Interviewer: The target is a helix-turn-helix transcriptional regulator from Mammaliicoccus, possibly just one domain: MYKLKRKKFLVKLVEIDLNGNSFSKLVPINRSYLSNILTGKAKPSELMVLKFAKVLKCDVNEIFEVFDESGE

The starting design is this nanobody, numbered sequentially: QVQLQESGGGLVQAGGSLRLSCAASGSIRIILYMGWYRQAPGKQRELVAHSYRNFGPDYADSVKGRFTISRDNAKNTVYLQMNSLKPEDTAVYYCNALIFYRGGSYDDYWGQGTQVTVSS

Structure prediction before any mutation:
Amino acid sequence: MYKLKRKKFLVKLVEIDLNGNSFSKLVPINRSYLSNILTGKAKPSELMVLKFAKVLKCDVNEIFEVFDESGE
Amino acid sequence: QVQLQESGGGLVQAGGSLRLSCAASGSIRIILYMGWYRQAPGKQRELVAHSYRNFGPDYADSVKGRFTISRDNAKNTVYLQMNSLKPEDTAVYYCNALIFYRGGSYDDYWGQGTQVTVSS
Repeated sequence: MYKLKRKKFLVKLVEIDLNGNSFSKLVPINRSYLSNILTGKAKPSELMVLKFAKVLKCDVNEIFEVFDESGE
Repeated sequence: QVQLQESGGGLVQAGGSLRLSCAASGSIRIILYMGWYRQAPGKQRELVAHSYRNFGPDYADSVKGRFTISRDNAKNTVYLQMNSLKPEDTAVYYCNALIFYRGGSYDDYWGQGTQVTVSS
């Protein structure tokens, strides 16, 4: 399971000159789904996590926490 | 470099309304989010609401439908309209913002807090 590191993600967007609109087009990803991932209401699949990392040009671990359903 | 100034707290009867304001000032380039946390005596600080740049707002479940967050971008100010207040909303409310300031760095900023007291 993956949880987005909200602060690091938002900062990374600014660092590479993107915003929520431009990022969503590059993935691509629906804006509502993106907002749900940002706020923790949705957990992205491993494939989606790799797409985020590709667009952001960084390691998955930089912007996502990895956890299992039984652990903390 | 950057300062957050809260206002609008006070004493109100249950069922009443208050509007909190938080203004950010200083060398601000981009505000990534602004919003509010609250802390009641003996409890952990909890998120109340965040307004995000280019994303939908986030609310704690306990305040959904009663509280509304909004922004005035020209004034770098966030507002929290609090309706249908309950005694359990009593807390110190802290403004919180993630800000890129001029000079290329960023920080997470906090206000000093404003007391909201809801009497029955």

How does it sit?

Designer: Its CDR1 and CDR3 cover the target's helical Lys7, Leu10, Val11 and Val14. CDR2 reaches target Arg6, Gly20 and a helix bearing Arg31, Leu34, Leu38 and Thr39. All structures and binding outcomes here come from computation, not experiment.

Interviewer: Binder Arg29 grazes target Val14, while binder Phe55 rests against target Leu10, Gly20, Leu34 and Leu38. Would I regret ordering R29K/F55L?

Designer: Probably; predicted binding gets worse. No reliable pose emerges, so neither mutation can be singled out.

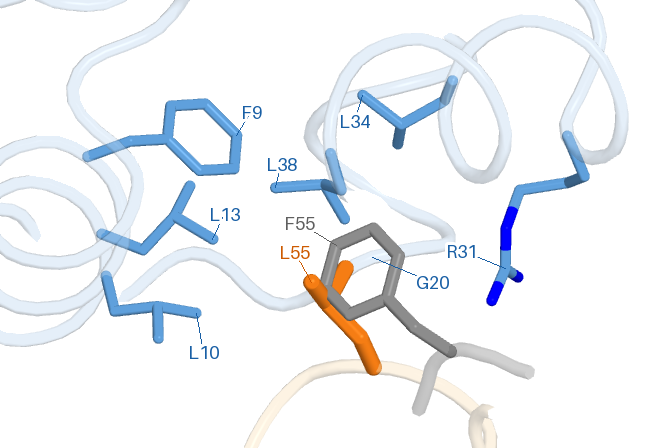
F55L near target Leu10, Leu34 and Leu38, with old side chains gray, new ones orange and target residues blue. In every panel, a dashed line is a polar contact in that particular model; the discussion ignores those that don't recur across predictions.

Interviewer: In CDR3, Leu98 touches the target's Lys7, and Phe100 its Val11 and Val14. What should L98I/F100L do?

Designer: It's expected to diminish binding, and its placement is uncertain. Both mutations stay hydrophobic, so shape may matter here.

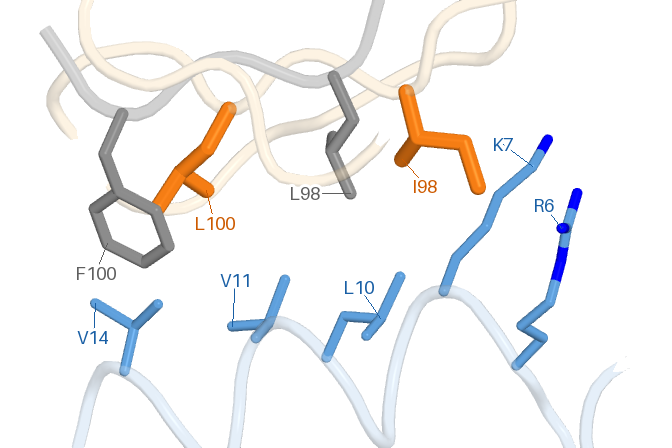
L98I/F100L beside target Lys7, Val11 and Val14.

Interviewer: CDR2's Asn54 makes a backbone hydrogen bond with target Arg31. Rate N54D: helps, hurts or neutral?

Designer: It helps, in the prediction, and becomes the parent sequence. Asp54 keeps that bond, nestles against the target's loop residue Asn19 and hydrogen-bonds to the neighboring Gly20 backbone. A carboxylate plausibly suits this spot, accepting hydrogen bonds near a positive arginine.

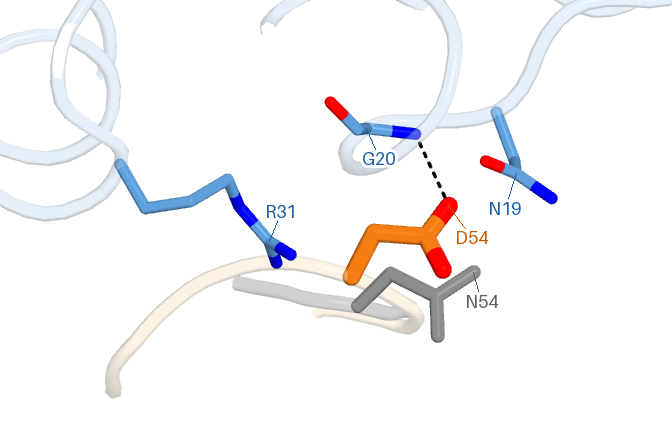
N54D with target Asn19, Gly20 and Arg31.

Interviewer: Binder Tyr33 lies against target Lys7 and Leu10; binder His50 brushes target Arg6. Is Y33A/H50R predicted to bind more strongly?

Designer: No, it appears weaker than the parent sequence. Ala33 makes no lasting contact, and Arg50 puts positive charge against target Arg6. Lost packing and repulsion could both contribute, despite some new contacts elsewhere.

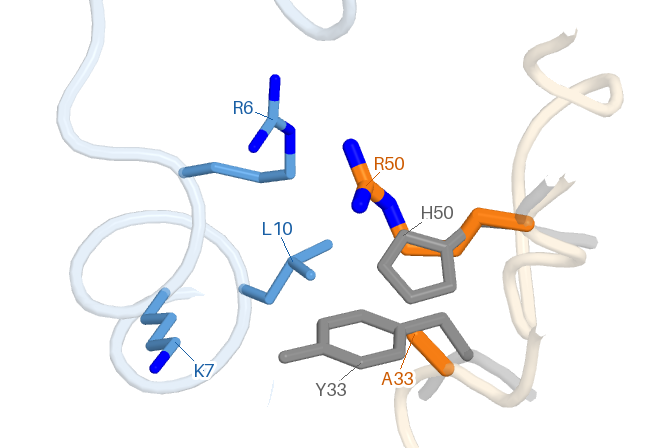
Y33A/H50R beside target Arg6, Lys7 and Leu10.

Interviewer: Take Tyr33 again, with binder Phe100, which covers target Val11 and Val14. Would Y33R/F100K outcompete the parent sequence?

Designer: No, it's predicted to lose badly, with no dependable pose. Two added positive charges probably suit neither the hydrophobic patch nor target Lys7.

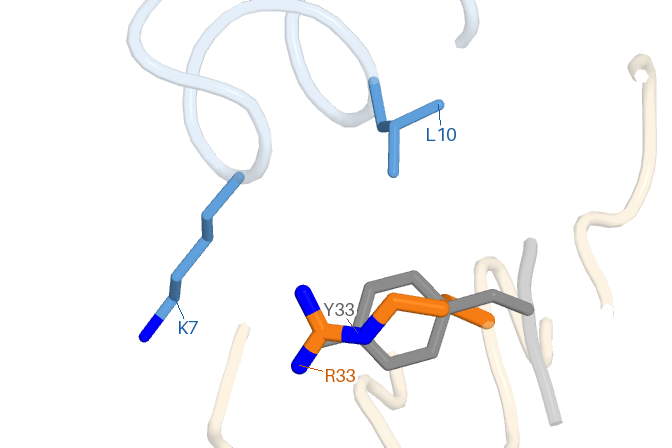
Y33R with target Lys7 and Leu10.

Interviewer: Binder Leu32 contacts target Leu10, Val11 and Val14. Binder Tyr52 hydrogen-bonds to target Arg6 and touches Leu10 and Leu38. Predict the consequence of L32S/Y52R.

Designer: Much weaker engagement is expected, and the pose is unresolved. Serine likely gives up hydrophobic packing, while arginine could repel target Arg6.

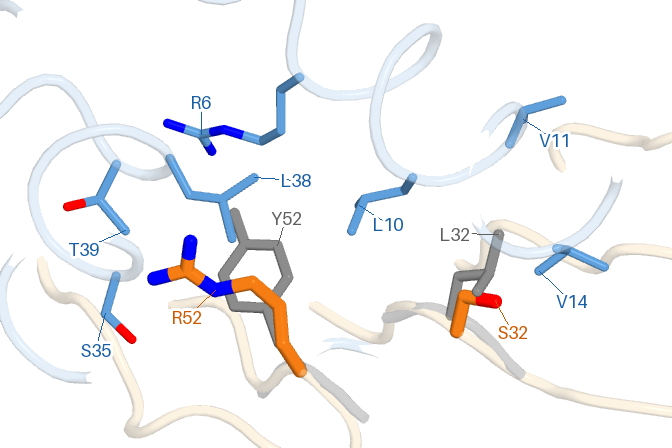
L32S/Y52R laid onto the parent sequence's pose, near target Arg6, Leu10, Val11 and Val14.

Interviewer: Back to the binder's Leu98, on target Lys7, and its Phe100, on the two valines. Would I regret L98F/F100H?

Designer: No, predicted binding improves, so both mutations carry forward. Phe98 spans target Lys7 and Val11, whereas His100 has no persistent contact, and binder Asp54 loses its hold on target Gly20. The larger ring at 98 may compensate, though its effect isn't isolated.

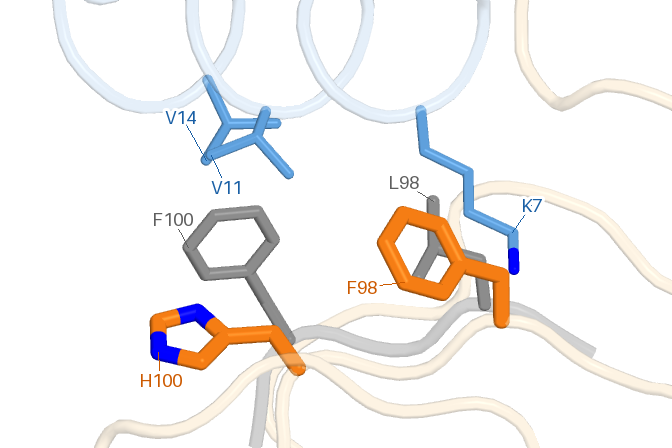
L98F/F100H beside target Lys7, Val11 and Val14.

Interviewer: Binder Phe55 now contacts target Phe9, Leu10, Leu13, Gly20, Leu34 and Leu38; binder Asp58 touches target Thr39. What's the expected effect of F55L/D58E?

Designer: It should enhance binding, and becomes the parent sequence. Leu55 retains target Gly20, Leu34 and Leu38, and the longer Glu58 forms a salt bridge with target Arg6. Binder Arg53 and Asp54 gain hydrogen bonds to the target backbone at Leu18 and Gly20, respectively. F55L fared worse alongside R29K, so its accompanying mutation or background seems to matter.

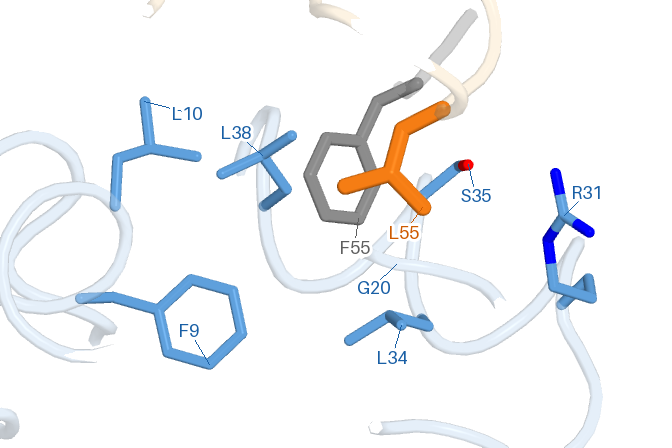
F55L among target Gly20, Leu34 and Leu38.

Interviewer: Rate Y33V, which changes only the binder residue lying on target Lys7 and Leu10.

Designer: It hurts predicted binding greatly. Val33 hardly reaches target Leu10 and leaves Lys7 altogether. This isolates Tyr33's importance: a short hydrophobic side chain apparently can't replace its ring.

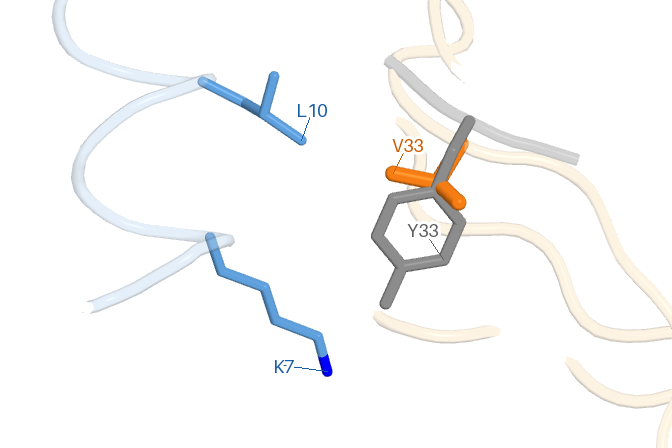
Y33V with target Lys7 and Leu10.

Interviewer: Y33R/H50Y changes that tyrosine and the binder histidine skimming target Arg6. Is it predicted to bind more strongly?

Designer: No, it appears far weaker and finds no convincing pose. Arginine near target Lys7 is again suspect, but Tyr50 could contribute.

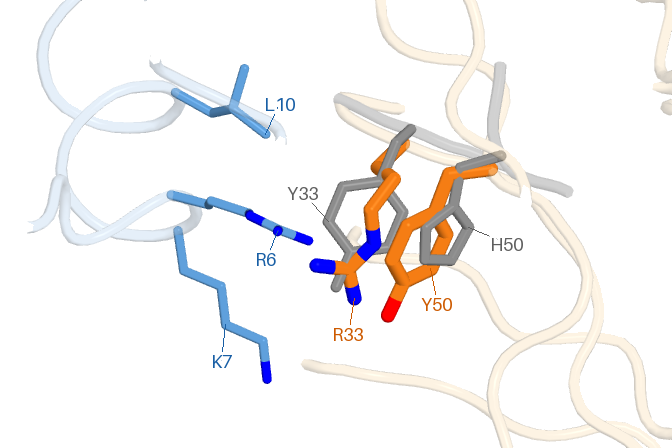
Y33R/H50Y near target Arg6, Lys7 and Leu10.

Interviewer: Binder Arg53 hydrogen-bonds to the target's Leu18 backbone and touches its Asn19. With Tyr33 still on target Lys7 and Leu10, would Y33W/R53K outcompete the parent sequence?

Designer: No, it would be expected to lose heavily. Trp33 preserves both contacts, but Lys53 disengages, and binder Asp54 loses its hydrogen bonds to the target's Gly20 and Asn21 backbone. Arginine may steady this part of CDR2, though tryptophan's bulk could also cost something.

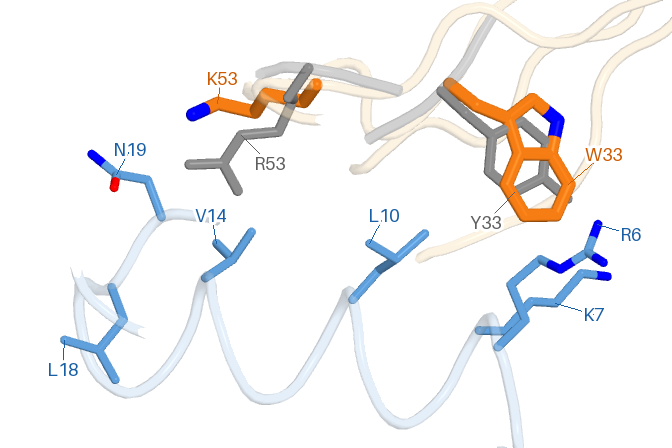
Y33W/R53K near target Lys7, Leu10, Leu18 and Asn19.

Interviewer: Binder Leu32 sits on target Leu10, Val11 and Val14, and binder Gly56 makes a backbone hydrogen bond with target Ser35. What follows from L32M/G56P?

Designer: Far weaker engagement, by prediction. Met32 misses target Val11, and Pro56, lacking a backbone NH, merely touches Ser35. Proline may also distort CDR2, since binder Arg53 loses its bond to target Leu18 and binder Leu55 leaves target Leu38.

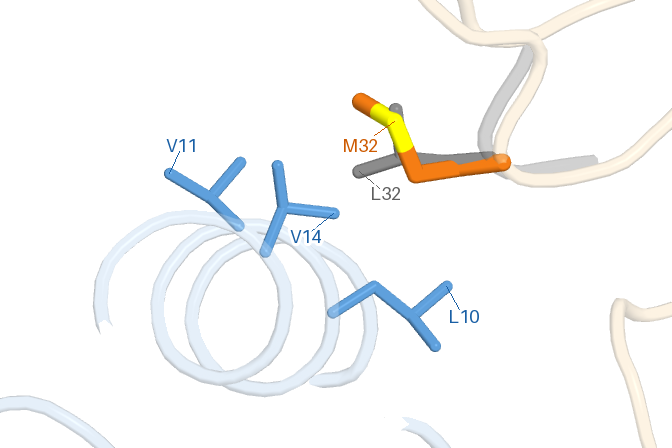
L32M beside target Leu10, Val11 and Val14.

Interviewer: Y33Q/Y106M replaces two binder tyrosines, one on target Lys7 and Leu10, the other on target Val11. Would I regret it?

Designer: Probably; modelled binding gets much worse, with no trustworthy pose. Flexible chains may be poor substitutes for rings lying along this helix.

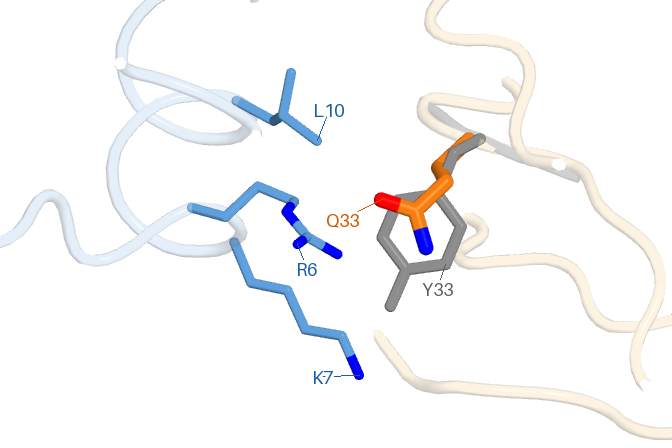
Y33Q near target Arg6, Lys7 and Leu10.

Interviewer: Binder Phe98 covers target Lys7 and Val11, sharing the valine with binder Tyr106. What do you expect from F98Y/Y106W?

Designer: Sharply diminished binding is expected, without a settled pose. Both remain aromatic, so perhaps the extra hydroxyl or larger ring crowds the site.

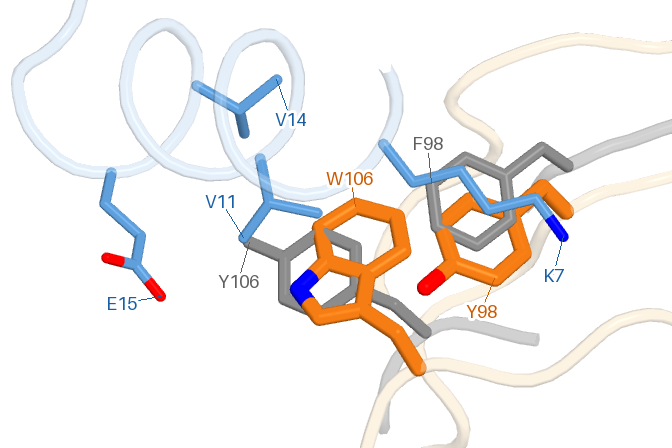
F98Y/Y106W near target Lys7, Val11 and Val14.

Interviewer: Rate Y52N/F98Q. The binder's tyrosine engages target Arg6, Leu10 and Leu38, and its phenylalanine target Lys7 and Val11.

Designer: It hurts considerably in the prediction, and no clear pose remains. Smaller polar amides probably can't supply the rings' nonpolar surface.

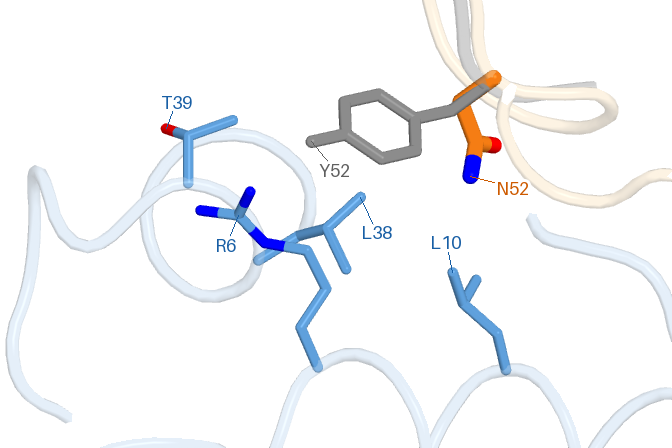
Y52N laid onto the parent sequence's pose, near target Arg6, Leu10 and Leu38.

Interviewer: Binder Pro57 has no stable contact; binder Glu58 pairs with target Arg6 and touches Thr39. Is P57T/E58L predicted to bind more strongly?

Designer: Yes, it appears stronger and becomes the parent sequence. Thr57 grazes target Thr39, and Leu58 rests on it. The Arg6 salt bridge goes, as do binder Tyr52's hydrogen bond to Arg6 and contact with target Leu10. However, binder Asp54 gains a salt bridge with target Arg31, binder Tyr106 reaches target Val14, and the backbone bond to target Ser35 shifts from Gly56 to Leu55. Removing proline may let CDR2 settle differently, but either mutation could be responsible.

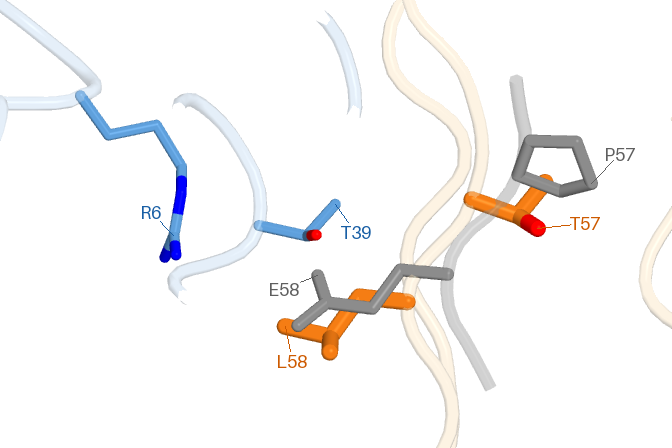
P57T/E58L beside target Arg6 and Thr39.

Interviewer: Binder Arg53 now just leans on target Asn19. Would R53I outcompete the parent sequence?

Designer: No, it's predicted to lose. Ile53 holds no contact, and neighboring Asp54 also lets go of target Asn19. As with lysine, arginine's reach and polar tip seem hard to replace.

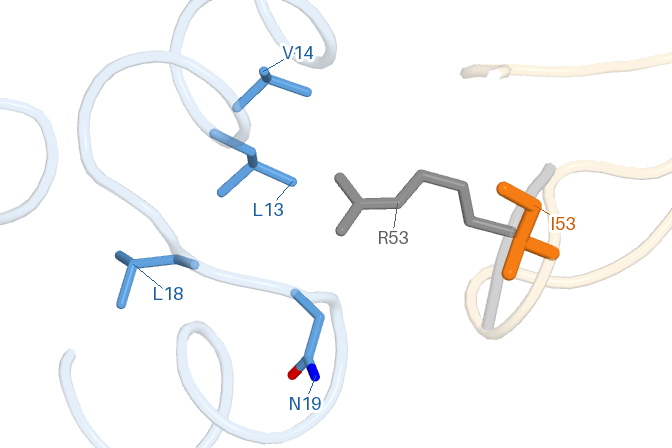
R53I near target Leu18 and Asn19.

Interviewer: Which design comes out best overall?

Designer: The one carrying N54D/F55L/P57T/D58L/L98F/F100H, predicted to bind far better than the start, with a confident interface: QVQLQESGGGLVQAGGSLRLSCAASGSIRIILYMGWYRQAPGKQRELVAHSYRDLGTLYADSVKGRFTISRDNAKNTVYLQMNSLKPEDTAVYYCNAFIHYRGGSYDDYWGQGTQVTVSS

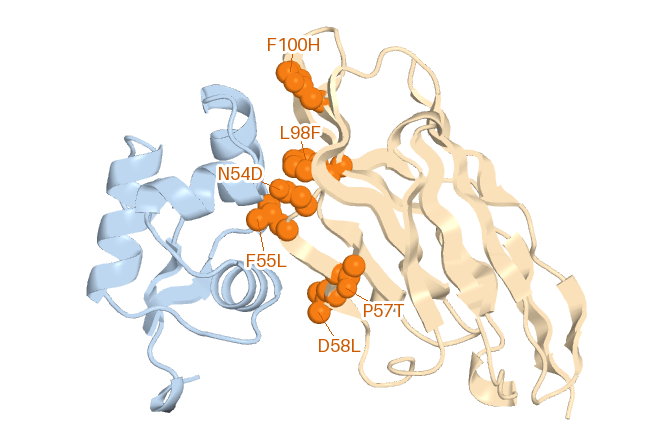
The final complex, with the target pale blue, the binder pale orange and side chains differing from the start as orange spheres.

Interviewer: What does this target want from a binder?

Designer: The predictions favor well-fitted nonpolar cover over the target's Lys7, Leu10, Val11 and Val14, supplied by binder Ile30, Leu32, Tyr33, Phe98 and Tyr106, with binder Asp108 balancing Lys7's charge. The evidence is clearest for Tyr33, since the other positions changed only in pairs or not at all.

In CDR2, they favor Tyr52 against target Arg6 and Leu38, Arg53 against Asn19, and acidic Asp54 linking Arg31 with the Gly20 and Asn21 backbone. Binder Leu55 supplies packing on target Leu34 and Leu38, and Leu58 on Thr39; a salt bridge to Arg6 looks dispensable.

They disfavor shrinking Tyr33 or replacing Arg53. More tentatively, avoid added positive charge near target Arg6 and Lys7, small polar residues on the hydrophobic patch, proline at binder position 56, and enlarging Phe98 and Tyr106 together.